Mutating a minibinder against a Spirurina lipase

The binder covers a patch near the N-terminus of a lipase from Spirurina nematodes, where a short helix sits beside an exposed strand. The structures are computed, and so is every verdict on binding: nothing here is measured.

Target sequence, possibly a single domain: MTTPEIIAYYGYPVEIYSVTTEDGYILELHRIPYGKNGTTNDFHANKSVIFLQHGFIGSSAVWVTNLPDQSAGFLFADAGYDIWMGNARGNTYSANHTLYTKKDREFWEFTWNEISEIDLSTMIDFVLNKTNLKSLYYVGYSEGTLTMFVKLVTDQSFAKKIKKFFALGPIGTLTNIKGLIKIAAENFMRPLRILVSIGGEFMPNTSLFSRMSKAFCSIHSITAHCQDVMFQITGPDTSQMNQTRIPVYMTHLPAGTSIANLHHWAQMVNSHKVQMYDLGSRRKNQRRYGSDFPPVHNLSFVNVPVYLYWSDTDWLADKQDIQEGLLDVIPEEYLMENNEIQNFNHFDFIWGIHAVKEIYQPILRIIDNDQKKSL

Starting binder, 64 residues: MLVNGRAYVRNGFVYLDILDDDGNVVLRVVFYEEDLKGRDLTSDPSDYRAVYSSRTGSFRVYRR

This is the structural model for those sequences.
Amino acid sequence: MTTPEIIAYYGYPVEIYSVTTEDGYILELHRIPYGKNGTTNDFHANKSVIFLQHGFIGSSAVWVTNLPDQSAGFLFADAGYDIWMGNARGNTYSANHTLYTKKDREFWEFTWNEISEIDLSTMIDFVLNKTNLKSLYYVGYSEGTLTMFVKLVTDQSFAKKIKKFFALGPIGTLTNIKGLIKIAAENFMRPLRILVSIGGEFMPNTSLFSRMSKAFCSIHSITAHCQDVMFQITGPDTSQMNQTRIPVYMTHLPAGTSIANLHHWAQMVNSHKVQMYDLGSRRKNQRRYGSDFPPVHNLSFVNVPVYLYWSDTDWLADKQDIQEGLLDVIPEEYLMENNEIQNFNHFDFIWGIHAVKEIYQPILRIIDNDQKKSL
Amino acid sequence: MLVNGRAYVRNGFVYLDILDDDGNVVLRVVFYEEDLKGRDLTSDPSDYRAVYSSRTGSFRVYRR
């Protein structure tokens, strides 16, 4: 089942929109306009929008692949909000372009640079125009936080469109990243540079190996081994992931991105900076950026109310990077909440059963209170 | 306003494509097929026509 099919299966209203970026990518948006027990009268209400943005290799599915009482997308819709879920260029739902196909190298010539600079603006402007609103609430997960942090600091006027920014497993610097990703980024940069020179999609679903690997993780006797690999990447088993849902998660993740985007992440692990993509030569960087080296972003220019949700057991959004890269840097007047959540690995922010109590309900309370103050 | 659309069945779901005047899809709505009781549905998109009210959010699906 696709994300819209999952939503419809559970009896929620679902709408699918497409929007084309200035550089030709056709992005798909998934909307839950009202909750399961809502009516067409709710459709006419002046509802606030909550915009949900997935992380690296993700899709809109991350918000709806748990049961309805455990998924952020459904919980927020049932709370009376208009829910929009973005799909970044190159994922399963945003796999079309006005000039290219997924088979063309040119289609995959992007990183999170363009997701931040172009995709977020394109999607959010479409949503605000469609709903006749001036601003919305933004919930980002992982890369969906990194791209918003960078958007806010490179386009200061964008803050007018964001009422509050809720950051789940927030990503800034990757200096203290742990697990298999650290080992890979520190030891396998040469193989990665070779893959980048070839270009294309990271782990394409069309490969026989990739399709067979997803099918194997769906076999009941093998699911536990796939779960163990997930913990070596995201952090230790916190005993809050429903093992019966693992086959569902593996149907939707990975959802696709460029090899160049993977390379950009690896550059950040090694540079210890929130930087734009290093194109590999001073000439290329000069052409793209007007400088020999990629620009480094200054997150002290973040200019919207930010609410952070992170954990010491998250191996990707590491506690020390949270402290040094975000808490020490974001202006105090914009750092509204610093929420250290106990025993969450990186996937628990979207799939952990405790996320309802520790994250989603607190977010709803903040938004509910903000709506009352606006009256 | 009522608008023209196309409906089709895919994998137990009914898709309703809403078209602009040039025939481009501007909105797609998805329904679980079992929630649409008493319909004689096929997987061929050309079998169906739809009318969607953007004002009320209601729709009707017709077999061509």

Mutations are always in the binder. Each design is compared with the reference, the best design so far.

The first design combines Y15F and V29N. Binder Tyr15 hydrogen-bonds to target Glu5, and Val29 grazes target Val14 and Glu15. The verdict is that predicted binding is far worse. No reliable placement on the target emerges. Removing a hydroxyl and putting polar asparagine in a strand could each contribute.

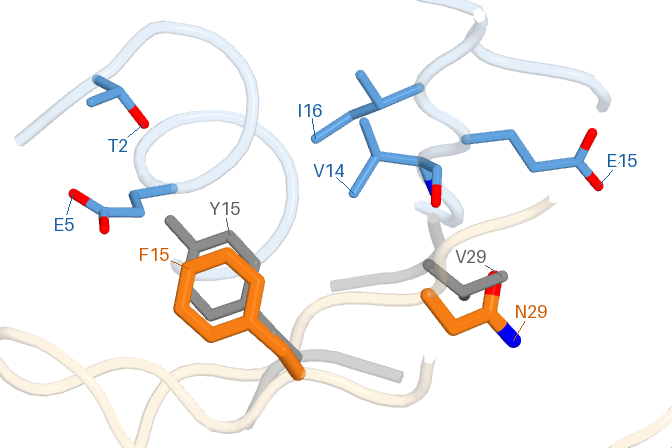
Y15F and V29N overlaid on the earlier pose near target Glu5, Val14 and Glu15, with old side chains gray, new ones orange and target residues blue. Dashes in these pictures mark polar contacts in a single prediction; the discussion ignores those that don't recur across predictions.

Next come R28F and T56Y. Arg28 lies against target Ile16, their backbones hydrogen-bonded, while Thr56 brushes target Thr40. Predicted binding is diminished. Phe28 keeps both Ile16 interactions and Tyr56 hydrogen-bonds to target Asn41, so the contacts do not explain the decline.

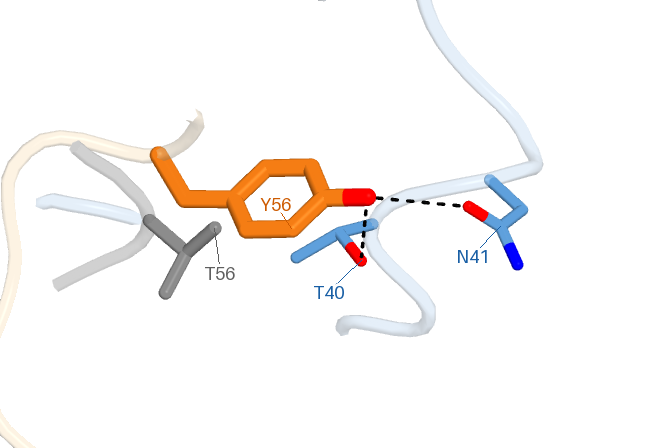
T56Y near target Thr40 and Asn41, with the old binder overlaid on the new pose.

L27V shortens a strand residue resting on target Glu15 and Tyr17. This makes the binder superior to the reference in predicted binding. Val27 keeps both neighbors, while binder Val51 and Ser53 reach target Phe43 and Ser54 bonds to target Asn132. Compact, strand-favoring valine may seat the binder better. L27V is carried forward.

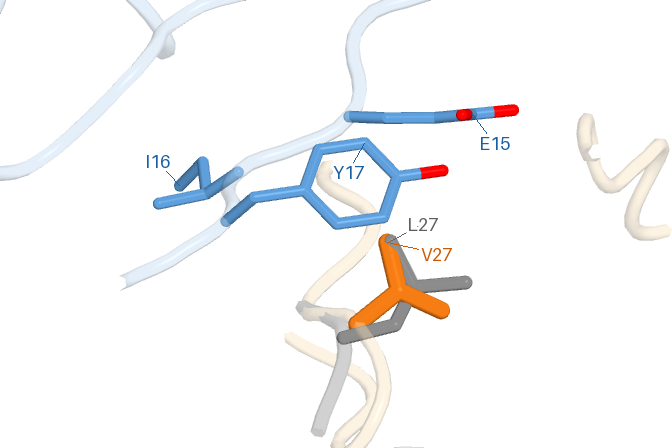
L27V beside target Glu15, Ile16 and Tyr17.

Y15L replaces the tyrosine that touches and hydrogen-bonds to target Glu5. This variant is predicted to bind about the same. Leu15 has no consistent target partner, though binder Thr56 now meets target His44. The Glu5 hydrogen bond appears dispensable here.

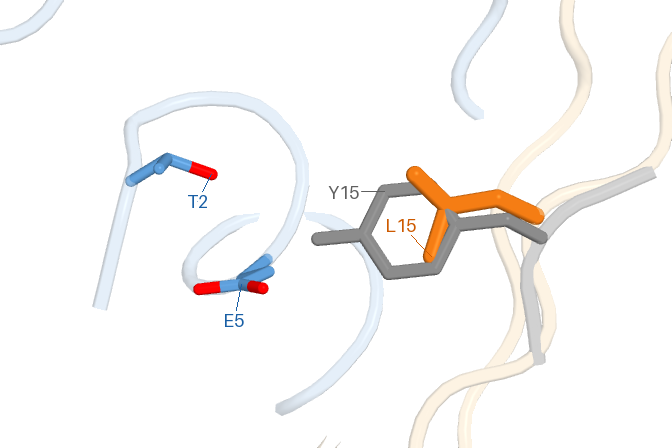
Y15L near target Thr2 and Glu5.

R28I and Y32K change the residue paired with target Ile16 and the ring lying on target Ala8 and Tyr9. Predicted binding is essentially unaffected. Both replacements keep those contacts. Isoleucine suits a strand, and lysine's long carbon chain may stand in for the ring.

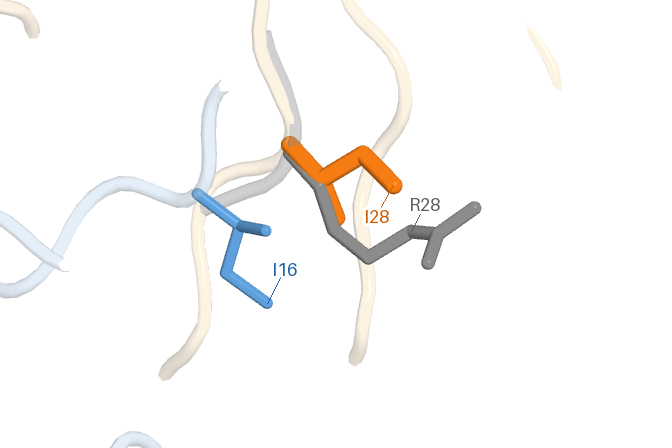
R28I beside target Ile16.

V30E comes with F31V. Val30 nestles among target Ala8, Val14 and Ile16, whereas Phe31 only skims Ala8. The pair leaves the binder far inferior to the reference in predicted binding. The model finds no convincing complex. Burying a charge in that nonpolar patch is a likely cause, although losing the Phe31 ring could also disturb the fold.

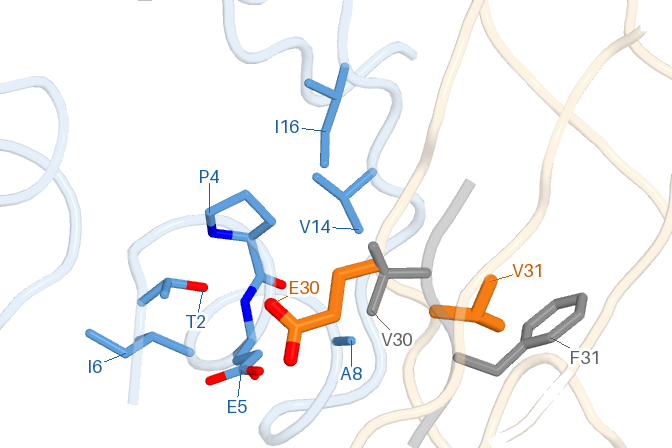
V30E and F31V overlaid on the earlier pose near target Pro4, Ala8, Val14 and Ile16.

R28N alone revisits the partner of target Ile16. This variant is predicted to bind worse. Asn28 retains the backbone bond and the contact, but binder Ser58 loses its hydrogen bond to target Glu15. Asparagine's weak preference for strands may make the pairing less stable.

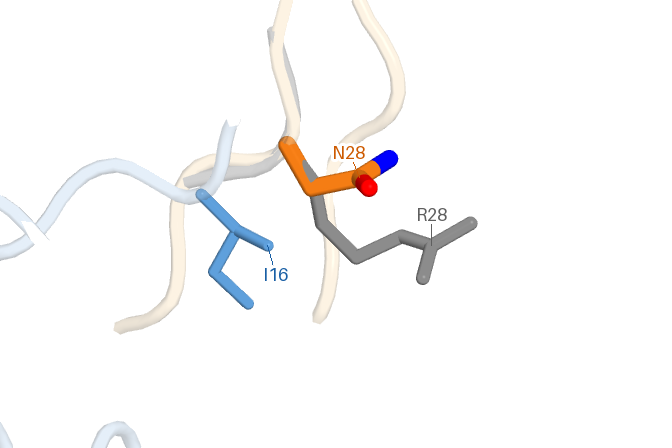
R28N beside target Ile16.

Y15F and V27I alter the hydrogen-bond donor to target Glu5 and the valine on target Glu15 and Tyr17. Predicted binding is reduced. Phe15 touches Glu5 without bonding, and Ile27 contacts only Tyr17. Since Y15L was tolerated, the larger residue at 27 is a reasonable suspect, though neither mutation is isolated.

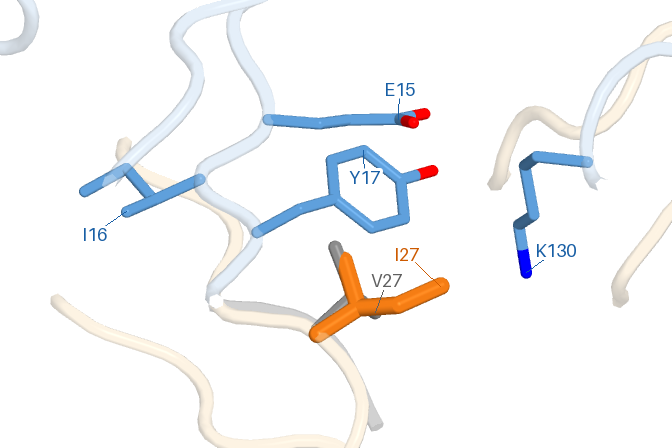
V27I near target Glu15, Ile16, Tyr17 and Lys130.

S58E and R60E add negative charge to the binder's last strand. Ser58 bonds to target Glu15, Arg60 bonds to target Tyr34 and the Gly38 and Thr39 backbone, and both touch target Phe43. The design is on par with the reference in predicted binding. The binder repositions, with Glu58 just reaching Tyr34 and Thr40 and Glu60 disengaged. The lost bonds apparently matter little.

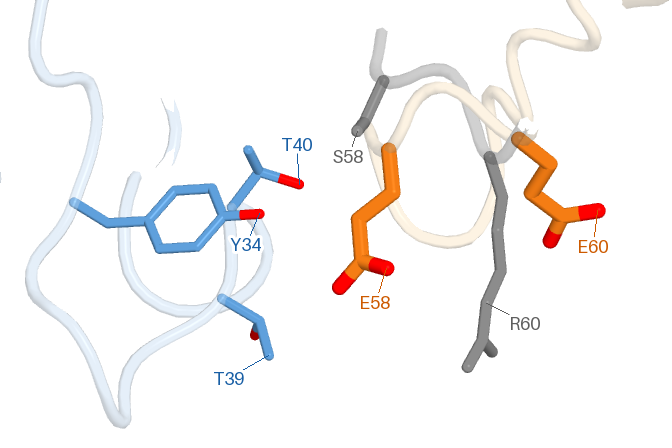
S58E and R60E near target Tyr34, Thr39 and Thr40, with the old binder overlaid on the new pose.

D35S and R55Q neutralize two loop residues. Asp35 grazes target Ala8 and Gly11, and Arg55 grazes target His44, Asn46, Thr131 and Asn132. The variant is expected to bind about the same. Ser35 makes no lasting contact and Gln55 rests on target Ala45, which suggests that these loops are permissive.

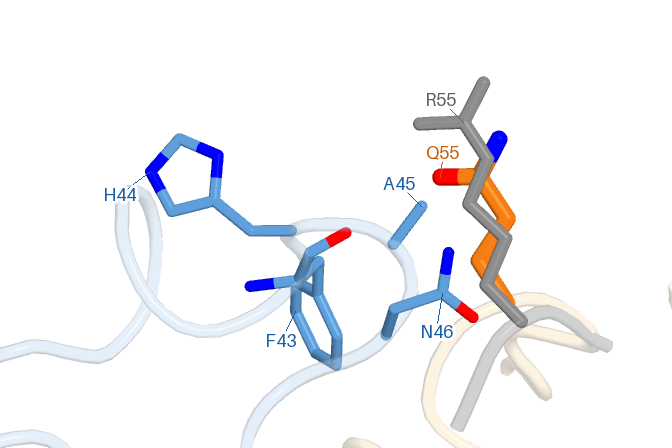
R55Q near target Phe43, His44, Ala45 and Asn46.

V27R puts a long, positive side chain where valine meets target Glu15 and Tyr17. Predicted binding is diminished. Arg27 forms a salt bridge with Glu15 and keeps Tyr17, but approaches the like charge of target Lys130. The binder moves and loses the Phe43 and Asn132 contacts gained with L27V. Bulk and repulsion may outweigh the salt bridge.

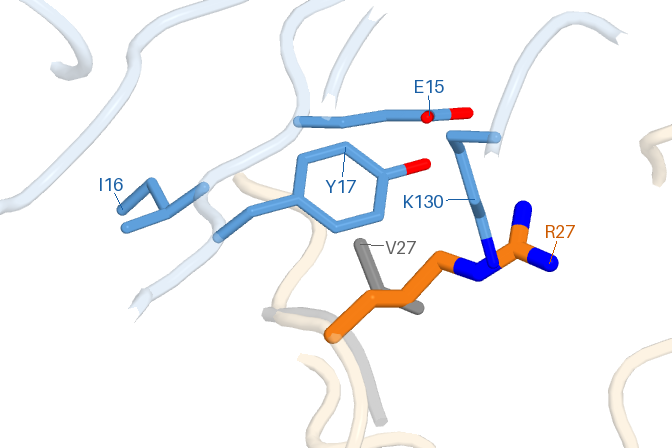
V27R near target Glu15, Ile16, Tyr17 and Lys130.

S53Q and R55I replace a serine against target Phe43 and the arginine loosely touching the target loops around His44 and Asn132. In predicted binding, the design is level with the reference. Neither new residue holds a target contact, again suggesting that this edge contributes little.

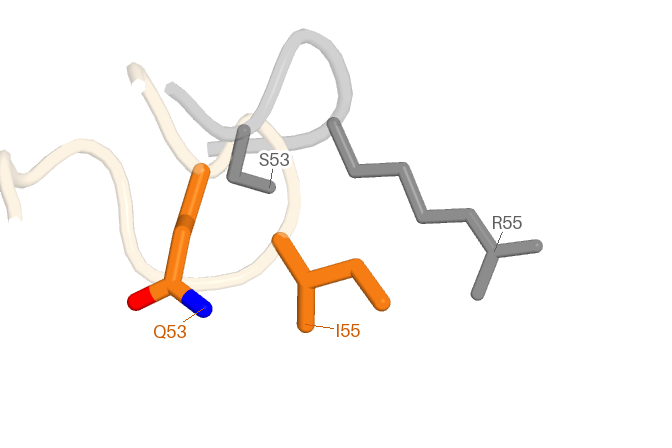
S53Q and R55I, with the old binder overlaid on the new pose and no target residue near enough to draw.

R55E and G57R change that same loosely placed arginine and a glycine whose backbone bonds to target Tyr17 and Arg31. This variant is predicted to bind better. Glu55 lies against target Phe43. Arg57 keeps the Arg31 bond, touches target Thr131 and hydrogen-bonds to its backbone. That added reach may help, as may replacing a flexible glycine in a strand, but the credit belongs to the pair. Both are carried forward.

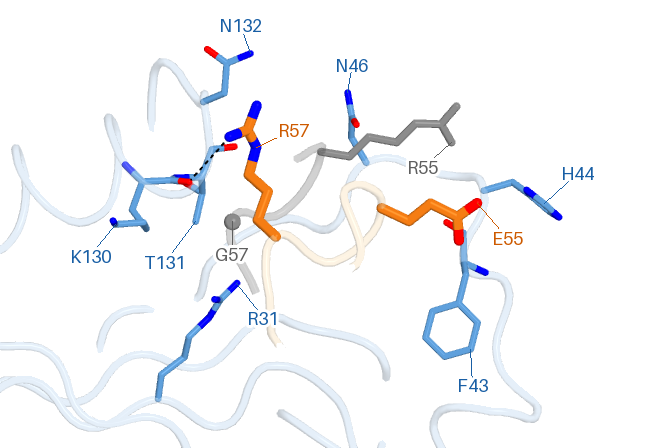
R55E and G57R near target Arg31, Phe43, Lys130 and Thr131.

V27M and Y32R alter the residues covering target Glu15 and Tyr17, and target Ala8 and Tyr9, respectively. Predicted binding is weakened. Those contacts survive, but the binder settles differently: its Val30 leaves target Ile16 and its Arg10 loses a salt bridge to target Glu5. The result fits a preference for small size at 27, though Arg32 may share responsibility.

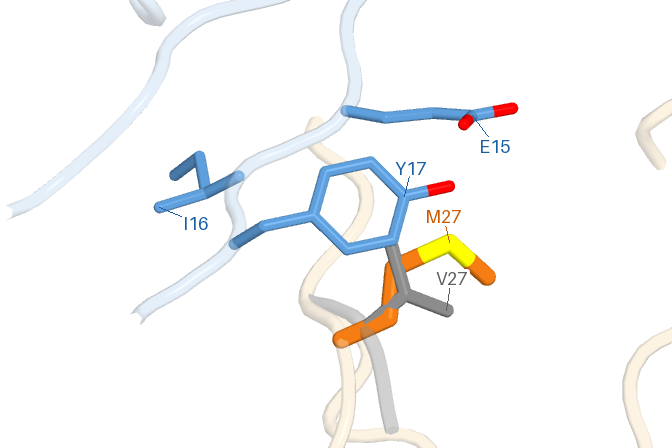
V27M beside target Glu15, Ile16 and Tyr17.

F31Y and T42E change a ring that skims target Ala8 and a strand residue with no regular target partner. They make the binder superior to the reference in predicted binding. Neither gains a contact, so any benefit is probably indirect. In an adjusted pose, binder Val30 gains target Ala8 and Val14 and Pro45 meets target Glu15, while Arg57 loses its bonds to target Arg31 and Thr131. Both mutations are carried forward.

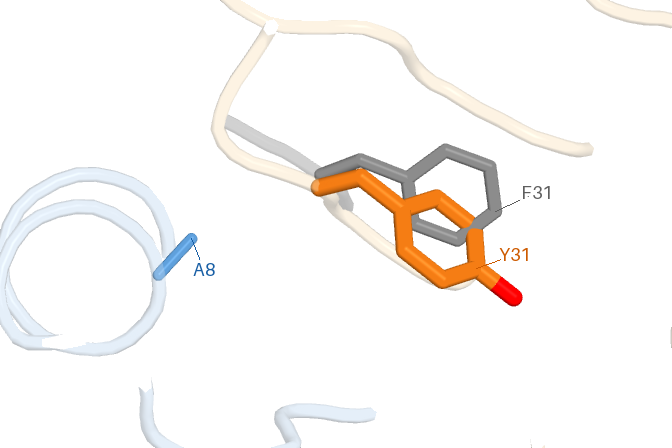
F31Y near target Ala8.

V29L and S46G replace a valine brushing target Val14 and a loop serine that bonds to target Arg31 and, through its backbone, to target Glu15. This variant is predicted to bind worse. Leu29 touches Glu15, and Gly46 keeps the backbone bond but loses Arg31. The missing hydroxyl and a looser loop are plausible causes, though V29L cannot be excluded.

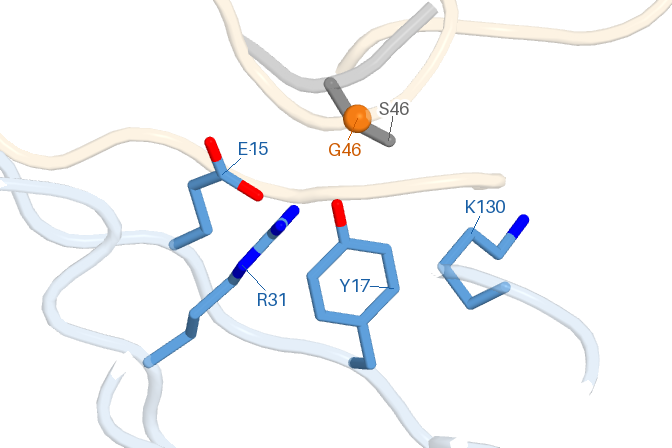
S46G near target Glu15, Tyr17, Arg31 and Lys130.

The best design overall carries L27V, F31Y, T42E, R55E and G57R. It is predicted to bind far better than the start, with a confidently modeled interface.

Final sequence: MLVNGRAYVRNGFVYLDILDDDGNVVVRVVYYEEDLKGRDLESDPSDYRAVYSSETRSFRVYRR

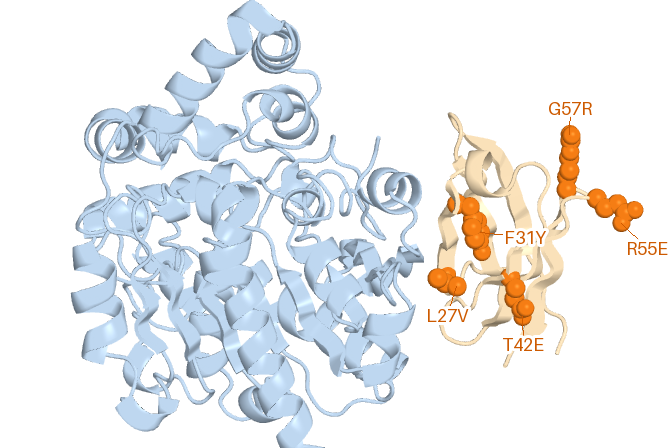
The final complex, with the target pale blue, the binder pale orange and the side chains changed from the start as orange spheres.

The predictions favor a binder strand that pairs with the backbone of target Ile16 through position 28. Arginine works there, isoleucine appears tolerated and asparagine does worse. On either side, they favor compact nonpolar residues: Val27 on target Glu15 and Tyr17, and Val30 among target Pro4, Ala8, Val14 and Ile16. Every design with a larger residue at 27 does worse than its valine reference, even with an added salt bridge.

Along the target helix, binder Phe13 and Tyr32 supply aromatic cover for target Tyr9, while Arg10 and Tyr15 offer polar partners to target Glu5. Phe13 and Arg10 are untested by mutation, and the rings at 15 and 32 appear replaceable. Binder Pro45 and Ser46 meet target Glu15, with the serine hydroxyl also reaching target Arg31.

On this evidence, which often comes from paired mutations, the changes to avoid are bulk at 27, charge at 30, asparagine at 28 or 29 and glycine at 46. Contacts with the outlying loop around target Phe43 come and go, and the predictions give them less weight than the fit along the strand and helix.